An antibody against this site on the ribosomal processing cysteine protease Prp, from an Oscillospiraceae bacterium, faces a mixed chemical surface. Aromatic and aliphatic side chains lie along β-strands among arginines and glutamates, so covering the nonpolar groups also means accommodating charges of both signs.

The target sequence is: MIRVYAWRQADRCRLFVLGHANSGAERDIVCAGVSALTGALVFQAVQSEYCRHTRYRMAPGEIFLSCRGLGDGFETVISGLTAIARQYPAHLQIENAS

The starting antibody Fv is: VH: QVQLQQSGAELVKPGASVKLSCKASGYTFTKFNIYWVKQRPGQGLEWIGEINAYSGITNFNEKFKSKATLTVDKSSSTAYMQLSSLTSEDSAVYYCTRGFFRGYWGQGTLVTVSA VL: DIQMTQSPASLSVSVGETVTITCRASENVYSYLAWYQQKQGKSPQLLVYAADDLADGVPSRFSGSGSGTQYSLKINSLQSEDFGSYYCQHYYSLPLTFGGGTKLEIK

Folding the sequences together gives this model.
């Protein structure tokens, strides 16, 4: 199971993505969706001129991101992850502090 | 402000069951998992398990899987833990907590199992 | 399961001293590690997450460090309110496990 922890205070955001999708028919769909959403967010945090104090870690089955200035991009990704978690609750769970 | 208010102390006999409550306020209950932690007197902390307040899906420490049952009531923003077949080893303080990153913990519920 | 080995188990120190508590994981936890403080008779409180990030409201005399299997919590210039028990915890995988704790006592 993939576990997502999302936190936001003012313009500062943190995202933790841990674990792997459970075995099963939907595993590849869930992994692809999570990787695309989180990868896009990390790329935005690294390359955007509006992002400050970016720290991140990417390893197999793991993503950490801490950043200021992501704005609505963070919320869009969290909404996408939430939608996946609602459709595939055995593969993905999310906690969102907003 | 975020608050987790736990039910009062329990004195119970061996073999009984007990149901502990954790009432949340100050945030949207369904956005966070509720975690349960055991602490026996003079000992450290053990993770019992967690429940997703939106889906009701649970994850357990295997040690507690047959001991504990986790539920939520969304309408009252309350999480519950039932402990079954109580023994003296179940005498402990039980905490509920909302996410390990935010540090919001209930005040704990003392369970004493005594003949 | 990942075991967390914490040392020392107890420590007697004076106000103003600098303290280091260590936590060893039985396998790599990739900095998915938190530190908690528990004062006598109180609930635990989060001090550090992600190995080195201070939780909101935590004094800057606390700092976390480490990577891989080795992590530390440092308390600079110990204050009287810092006495109590300290626990590390990994959140890399299930089950979540805590270290055995470090009791910090006034000398």
């Amino acid at each position: 199971m993939i576990r997502v922890y999302a936190w936001r205070q003012a313009d500062r955001c943190r995202l933790f993505v841990l674990g792997h999708a459970n075995s099963g028919a939907e595993r590849d769909i869930v992994c692809a969706g999570v990787s695309a959403l989180t990868g896009a967010l990390v790329f935005q945090a690294v390359q955007s001129e509006y992002c400050r104090h970016t720290r991140y870690r990417m390893a197999p089955g793991e993503i950490f991101l801490s950043c200021r200035g992501l704005g609505d991009g963070f919320e869009t990704v969290i909404s996408g992850l939430t939608a996946i978690a609602r459709q595939y609750p055995a593969h993905l769970q999310i906690e969102n502090a907003s | 402000q975020v608050q987790l208010q736990q039910s009062g102390a329990e004195l119970v006999k061996p073999g009984a069951s007990v149901k502990l409550s954790c009432k949340a306020s100050g945030y949207t209950f369904t956005k966070f998992n509720i975690y349960w932690v055991k602490q026996r007197p003079g000992q450290g902390l053990e993770w019992i398990g967690e429940i997703n307040a939106y889906s009701g899906i649970t994850n357990f420490n295997e040690k507690f899987k047959s001991k504990a049952t986790l539920t939520v009531d969304k309408s009252s923003s309350t999480a519950y833990m039932q402990l079954s077949s109580l023994t003296s080893e179940d005498s402990a303080v039980y905490y509920c907590t909302r996410g390990f990153f935010r540090g919001y913990w209930g005040q704990g519920t003392l369970v004493t199992v005594s003949a | 399961d990942i075991q967390m080995t914490q040392s020392p188990a107890s420590l007697s120190v004076s106000v103003g001293e600098t303290v280091t508590i260590t936590c060893r994981a039985s396998e790599n936890v990739y900095s998915y590690l938190a530190w908690y403080q528990q004062k006598q008779g109180k609930s635990p409180q989060l001090l550090v997450y992600a190995a080195d990030d201070l939780a909101d409201g935590v004094p800057s005399r606390f700092s976390g460090s480490g990577s891989g299997t080795q992590y530390s919590l440092k308390i600079n210039s110990l204050q009287s309110e810092d006495f109590g028990s300290y626990y590390c915890q990994h959140y890399y995988s299930l089950p979540l496990t805590f270290g055995g704790g470090t009791k910090l006592e006034i000398k």

Residues are numbered sequentially along each chain, not by an antibody scheme. Those marked heavy or light belong to the binder, and the others to the target. The structures are computed rather than measured, as is every verdict on whether a swap strengthens binding, weakens it or leaves it alone. Each variant is made from the current lead and compared with it.

The first swap is heavy F32L, in CDR-H1, where the phenylalanine rests against target N96 and A97 near the C-terminus. The variant scores far above the starting design and becomes the current lead. Leucine keeps both contacts and also reaches E95. Its smaller, branched side chain probably fits the end of this strand better than a flat ring does, while remaining nonpolar.

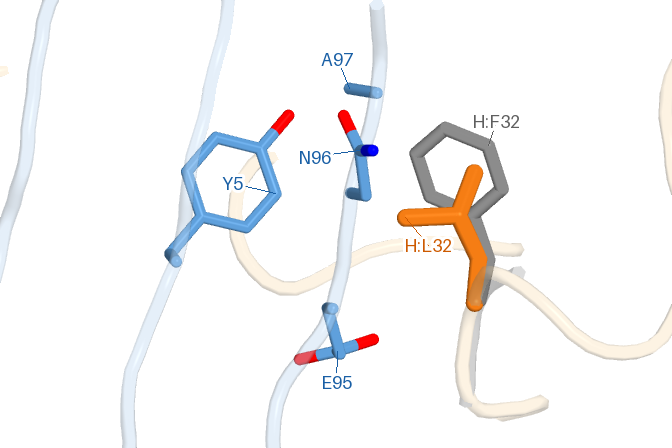
Heavy F32L beside target Y5, E95, N96 and A97, with the old side chain in gray, the new one in orange and target residues in blue. The close-ups each come from a single predicted structure, whose polar contacts are dashed; the text follows the consensus of the predictions, so the two can differ.

Heavy L32K puts a long, positively charged side chain in place of the leucine lying against E95, N96 and A97. Predicted affinity decreases sharply, and leucine stays. The model cannot place this variant on the target with confidence, so there are no new contacts to interpret. One possibility is that partly burying the charge costs more than nearby E95 can repay.

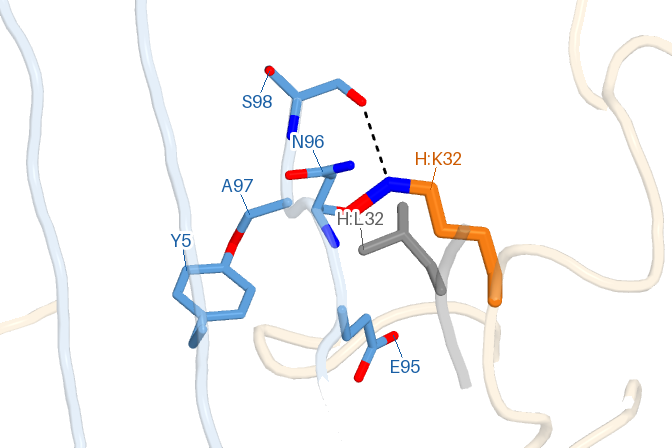
Heavy L32K, shown with target Y5 and the stretch from E95 to S98.

Next door, heavy N33S shortens an asparagine that hydrogen-bonds to Q93 and meets E95 through both packing and a backbone hydrogen bond. This variant is predicted to bind more weakly and is set aside. Serine makes a hydrogen bond to E95 but gives up Q93 and the packing, which suggests that the longer amide helps span this part of the strand.

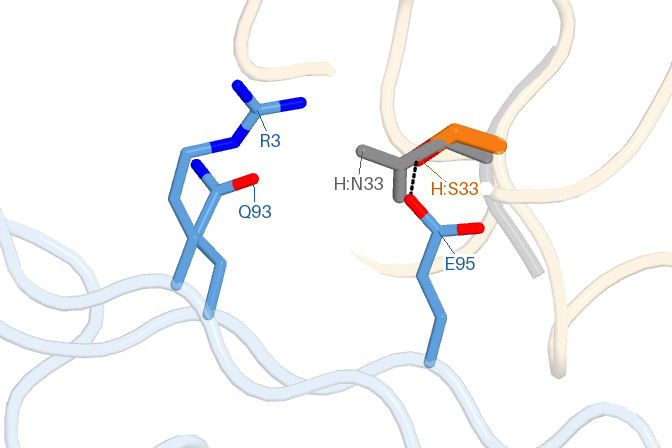
Heavy N33S with target R3, Q93 and E95.

Heavy L32W brings a bulky indole to the spot where leucine touches E95, N96 and A97. It scores far below the current lead, which keeps its leucine. No reliable bound arrangement emerges, so the cause is uncertain. Taken with phenylalanine and lysine, however, the result points to a position suited to a medium-sized aliphatic group and poorly suited to rings or a positive charge.

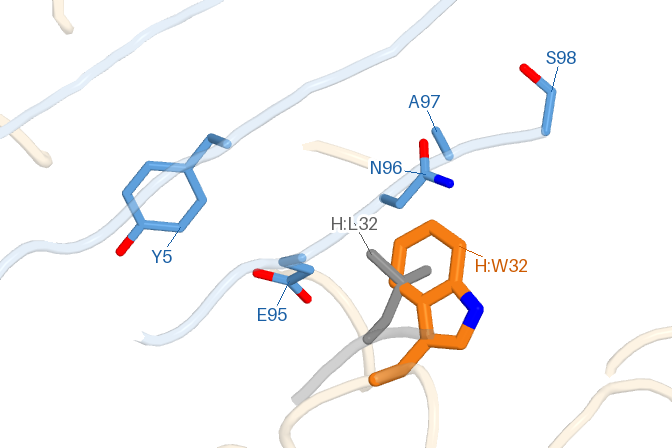
Heavy L32W near target Y5, E95, N96, A97 and S98.

In CDR-H2, heavy N59S trims an asparagine that only grazes target R3 and Q93. Predicted affinity is essentially unchanged, and the swap is not carried forward. Serine has no persistent contact with the target, so the asparagine's marginal contacts probably contribute little.

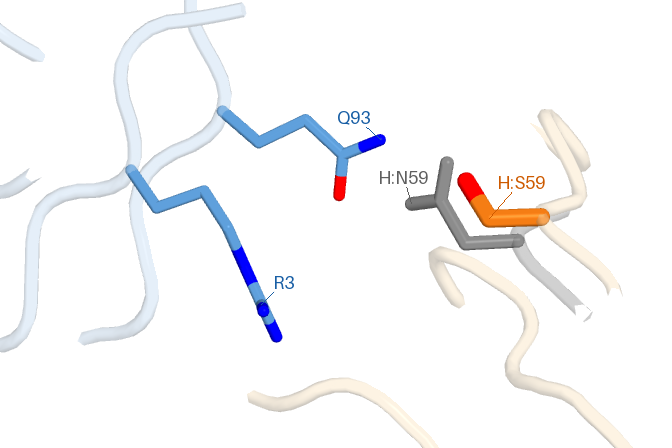
Heavy N59S, with target R3 and Q93 in view.

Heavy N52Y, in the same loop, installs an aromatic ring where asparagine makes only a glancing contact with Q93. The swap is predicted to diminish binding and is dropped. Tyrosine does pack against Q93, so the contacts alone do not explain the loss. The ring may be awkward for the loop to accommodate, and a fuller contact need not be a more favorable one.

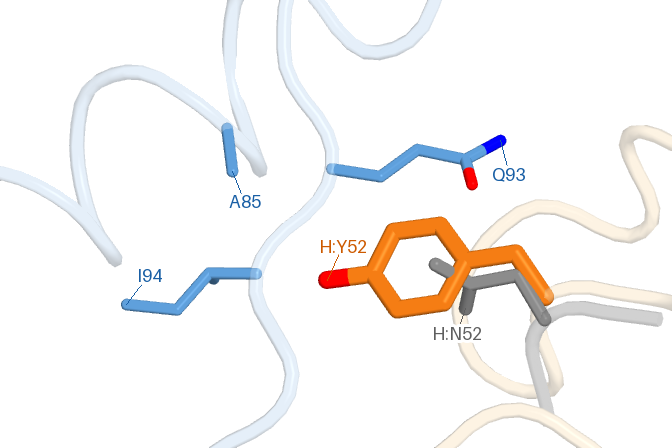
Heavy N52Y alongside target A85, Q93 and I94.

Heavy G99P exchanges a CDR-H3 glycine, just within reach of E95, for proline. The variant scores below the current lead, so glycine remains. Proline makes no lasting target contact, heavy Y35 loses its packing against E95, and heavy E50 now sits close to that same target glutamate. The constrained backbone may shift the fit enough to trade a useful contact for repulsion between negative charges.

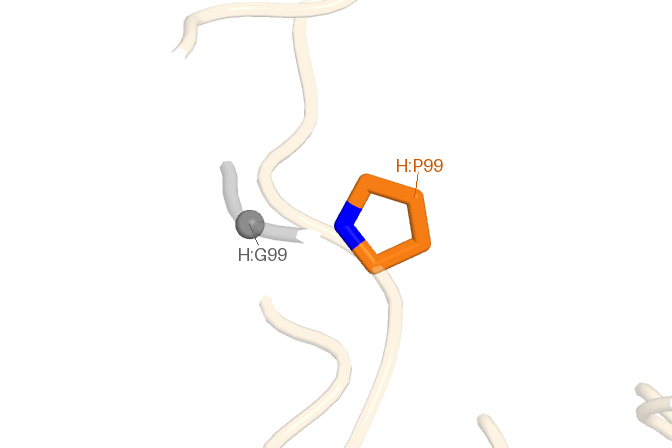
Heavy G99P, with the old binder overlaid on the new pose and no target residue near enough to draw.

In CDR-L3, light L94K replaces a leucine that brushes target R3. Predicted affinity decreases, and the swap is left behind. Lysine packs against R3 but also brings its positive charge near the arginine's. Repulsion plausibly outweighs whatever the closer packing provides.

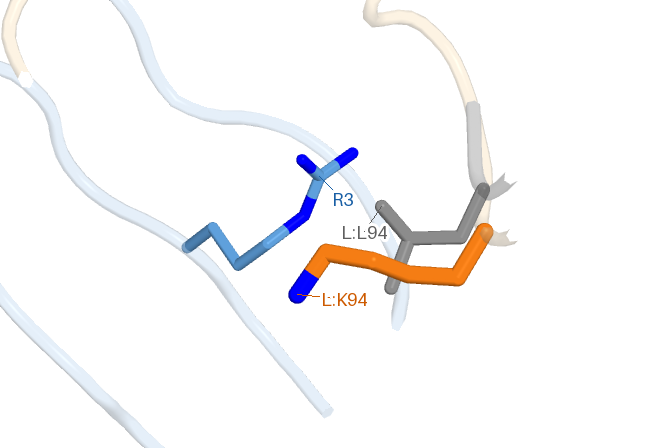
Light L94K next to target R3.

Light Y32L changes a CDR-L1 tyrosine that lies across F16, L18 and E62. The variant scores about level with the current lead, and tyrosine is retained. Leucine still covers F16 and L18 but lets go of E62, while elsewhere light D56 picks up a contact with target Q9. Nonpolar cover of F16 and L18 may be the main job here, although the new contact could be masking a loss.

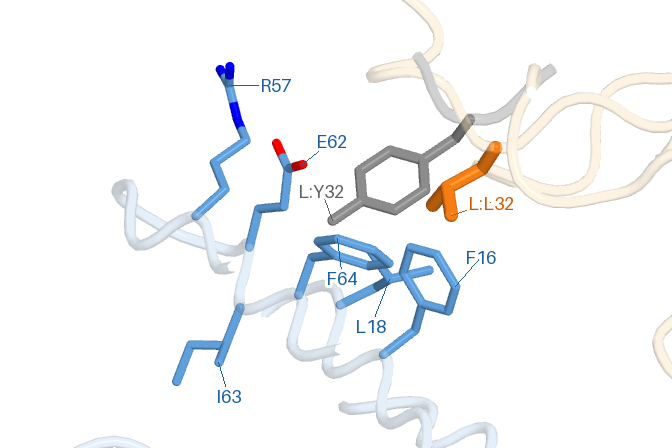
Light Y32L among target F16, L18, R57, E62 and F64.

Nearby, light Y30R replaces a tyrosine that packs against E62 and has a backbone hydrogen bond with R57. This variant is predicted to bind more tightly and takes over as the current lead. Arginine loses the hydrogen bond but forms a salt bridge with E62. Pairing with the glutamate's charge appears to be worth more than laying a ring against it, even with target R57 in the neighborhood.

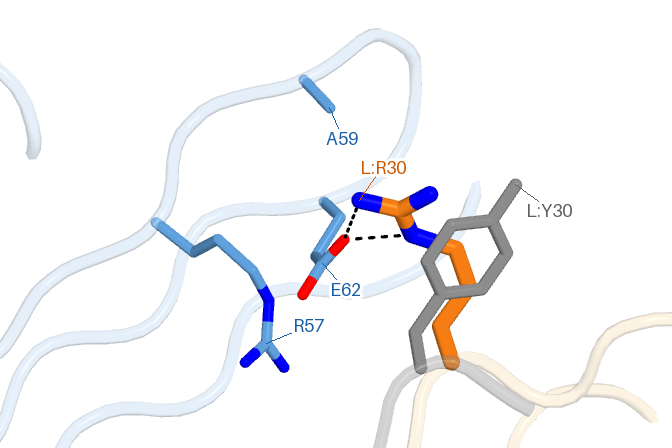
Light Y30R with target R57, A59 and E62.

Light L94S puts a small hydroxyl side chain in place of the leucine, which in the current lead packs against R3. The swap is predicted to diminish binding, so leucine stays. Serine does not hold any contact with the target. Read alongside the lysine variant, this suggests that the position needs enough length to reach R3 without presenting a positive charge to it.

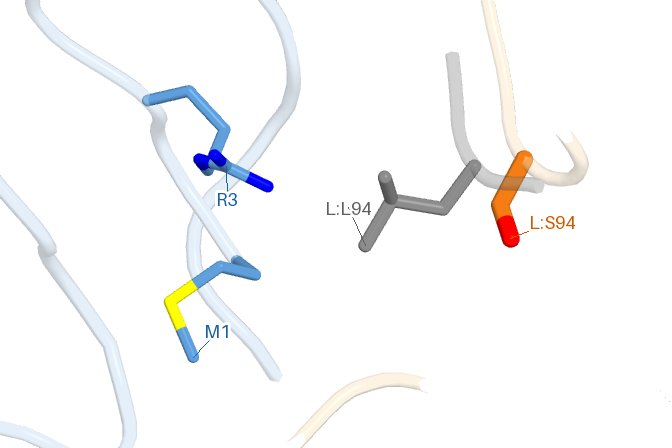
Light L94S near target M1 and R3.

Light Y32K acts on a tyrosine that now hydrogen-bonds to R57 and E62 as well as covering F16, L18 and E62. The variant scores below the current lead and is not kept. Lysine packs against E62 and forms a salt bridge with it, but leaves F16 and L18 and approaches the positive R57. Light Y92 also loses L18 and light L94 loses R3, although heavy N33 gains a hydrogen bond to Q93. Since leucine is tolerated here in an earlier lead, lost nonpolar cover and charge repulsion are likelier causes than the missing ring itself.

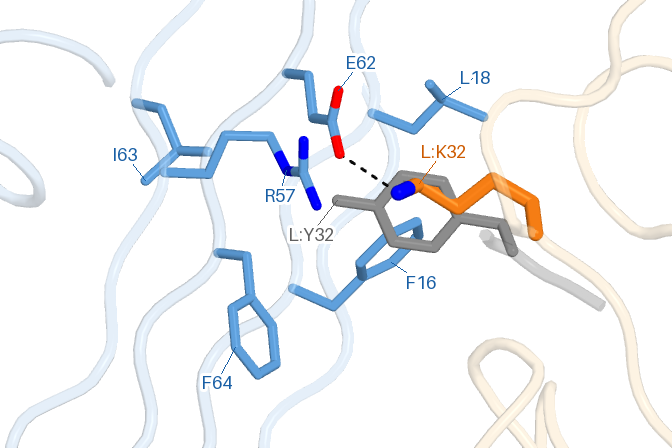
Light Y32K, shown with target F16, L18, R57, E62 and F64.

In CDR-L2, light A50Q lengthens an alanine that scarcely reaches F16. The swap is predicted to boost binding, and this variant becomes the current lead. Glutamine packs against the F16 ring, probably filling space that alanine leaves open. Meanwhile, target R3 loses its hydrogen bond with heavy Y35 and its salt bridge with heavy E50, and R14 loses its hydrogen bond with light Y49. The better cover of F16 seems to outweigh these losses, though the contacts do not establish why.

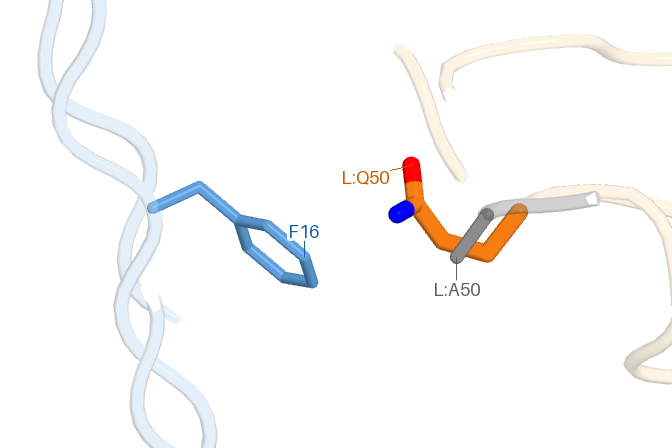
Light A50Q beside target F16.

Heavy F100D places a carboxylate in CDR-H3, where phenylalanine leans on target Y5. Predicted affinity decreases, and phenylalanine is retained. Aspartate touches A97 instead of Y5, heavy E50 comes close to the like charge of E95, and light Y91 gains packing against F16. The likely cost is the lost contact between aromatic rings, perhaps compounded by crowding negative charge around E95.

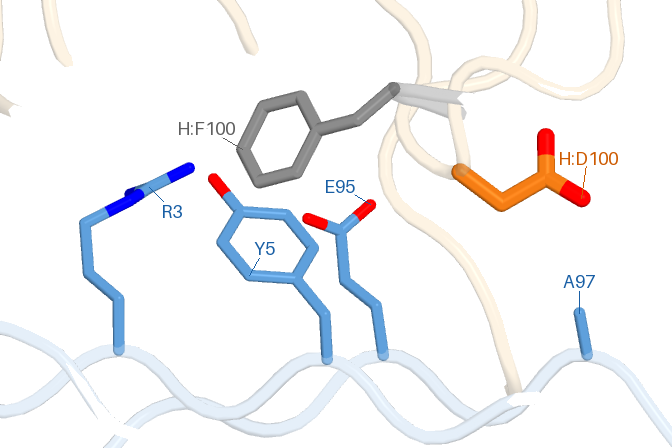
Heavy F100D with target R3, Y5, E95 and A97.

Light S31N alters a CDR-L1 serine that has no consistent contact with the target. Predicted binding stays much the same, and the current lead keeps its serine. Asparagine finds no steady partner either, which probably explains why exchanging these small polar residues matters so little.

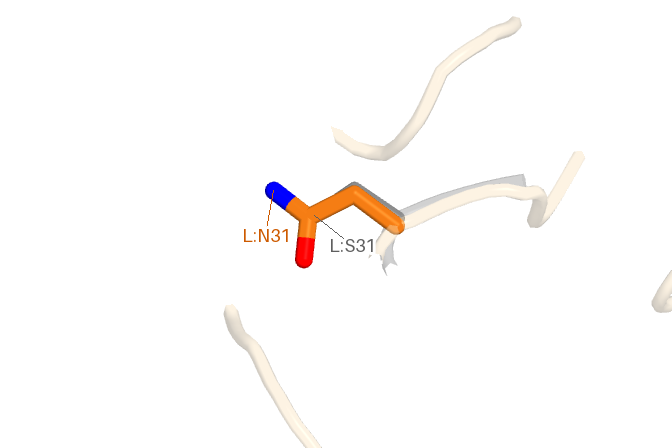
Light S31N, with no target residue close enough to be shown.

Light D53E adds a methylene to the CDR-L2 aspartate that forms a salt bridge with R14. The variant scores on a par with the current lead, so aspartate remains. Glutamate makes the same salt bridge, suggesting that the flexible arginine can meet an acid of either length.

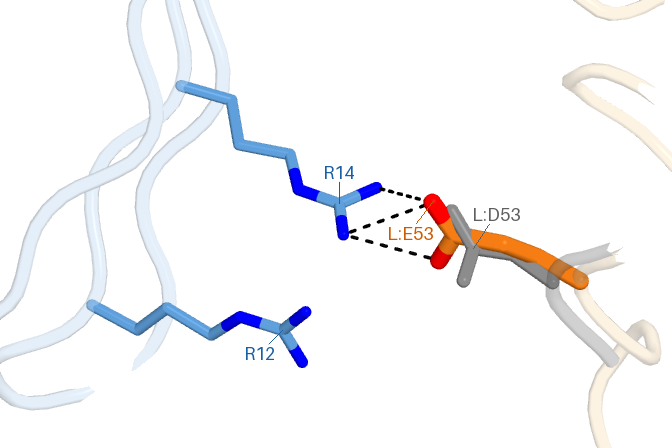
Light D53E near target R12 and R14.

The best design overall carries heavy F32L, light Y30R and light A50Q. It scores far above the starting design, and its interface is predicted with confidence.

Its sequence is: VH: QVQLQQSGAELVKPGASVKLSCKASGYTFTKLNIYWVKQRPGQGLEWIGEINAYSGITNFNEKFKSKATLTVDKSSSTAYMQLSSLTSEDSAVYYCTRGFFRGYWGQGTLVTVSA VL: DIQMTQSPASLSVSVGETVTITCRASENVRSYLAWYQQKQGKSPQLLVYQADDLADGVPSRFSGSGSGTQYSLKINSLQSEDFGSYYCQHYYSLPLTFGGGTKLEIK

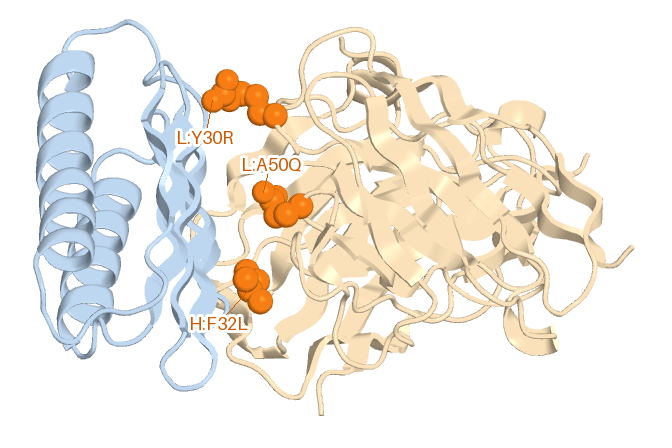
The whole final complex, with the target in pale blue, the binder in pale orange and the side chains that differ from the start as orange spheres.

The predictions favor a heavy chain that fits closely along the target's Q93 to A97 stretch. The clearest preference is for a medium-sized aliphatic side chain at heavy 32, where leucine far outperforms phenylalanine, tryptophan and lysine. Asparagine is preferred to serine at heavy 33 and to tyrosine at heavy 52, and glycine to proline at heavy 99. In the final model, heavy K31 makes a backbone hydrogen bond with N96, heavy Y35 hydrogen-bonds to E95, and heavy Y54 and heavy I57 rest on R86 and P89 respectively, though no swap tests these positions.

Over target Y5, F16 and L18, the models favor uncharged side chains large enough to provide cover. Heavy F100, heavy F101, light Y32, light Q50 and light Y92 supply it, and leucine serves about as well as tyrosine at light 32 in the lead where it is tried. Around this patch, the favored residues suit the target's charges: arginine at light 30 for E62, either acid at light 53 for R14, and a neutral leucine at light 94 against R3. Heavy 59 and light 31 tolerate the small polar swaps tried.

The changes to avoid, on these predictions, are bulky rings at heavy 32 and heavy 52, a positive charge facing R3, and shortening a side chain until it loses its partner. Charge is also disfavored where it replaces nonpolar cover, as at heavy 100 and light 32. A salt bridge to E62 accompanies a predicted gain from light 30 but a predicted loss from light 32, so it is best made from a position that leaves F16 and L18 covered.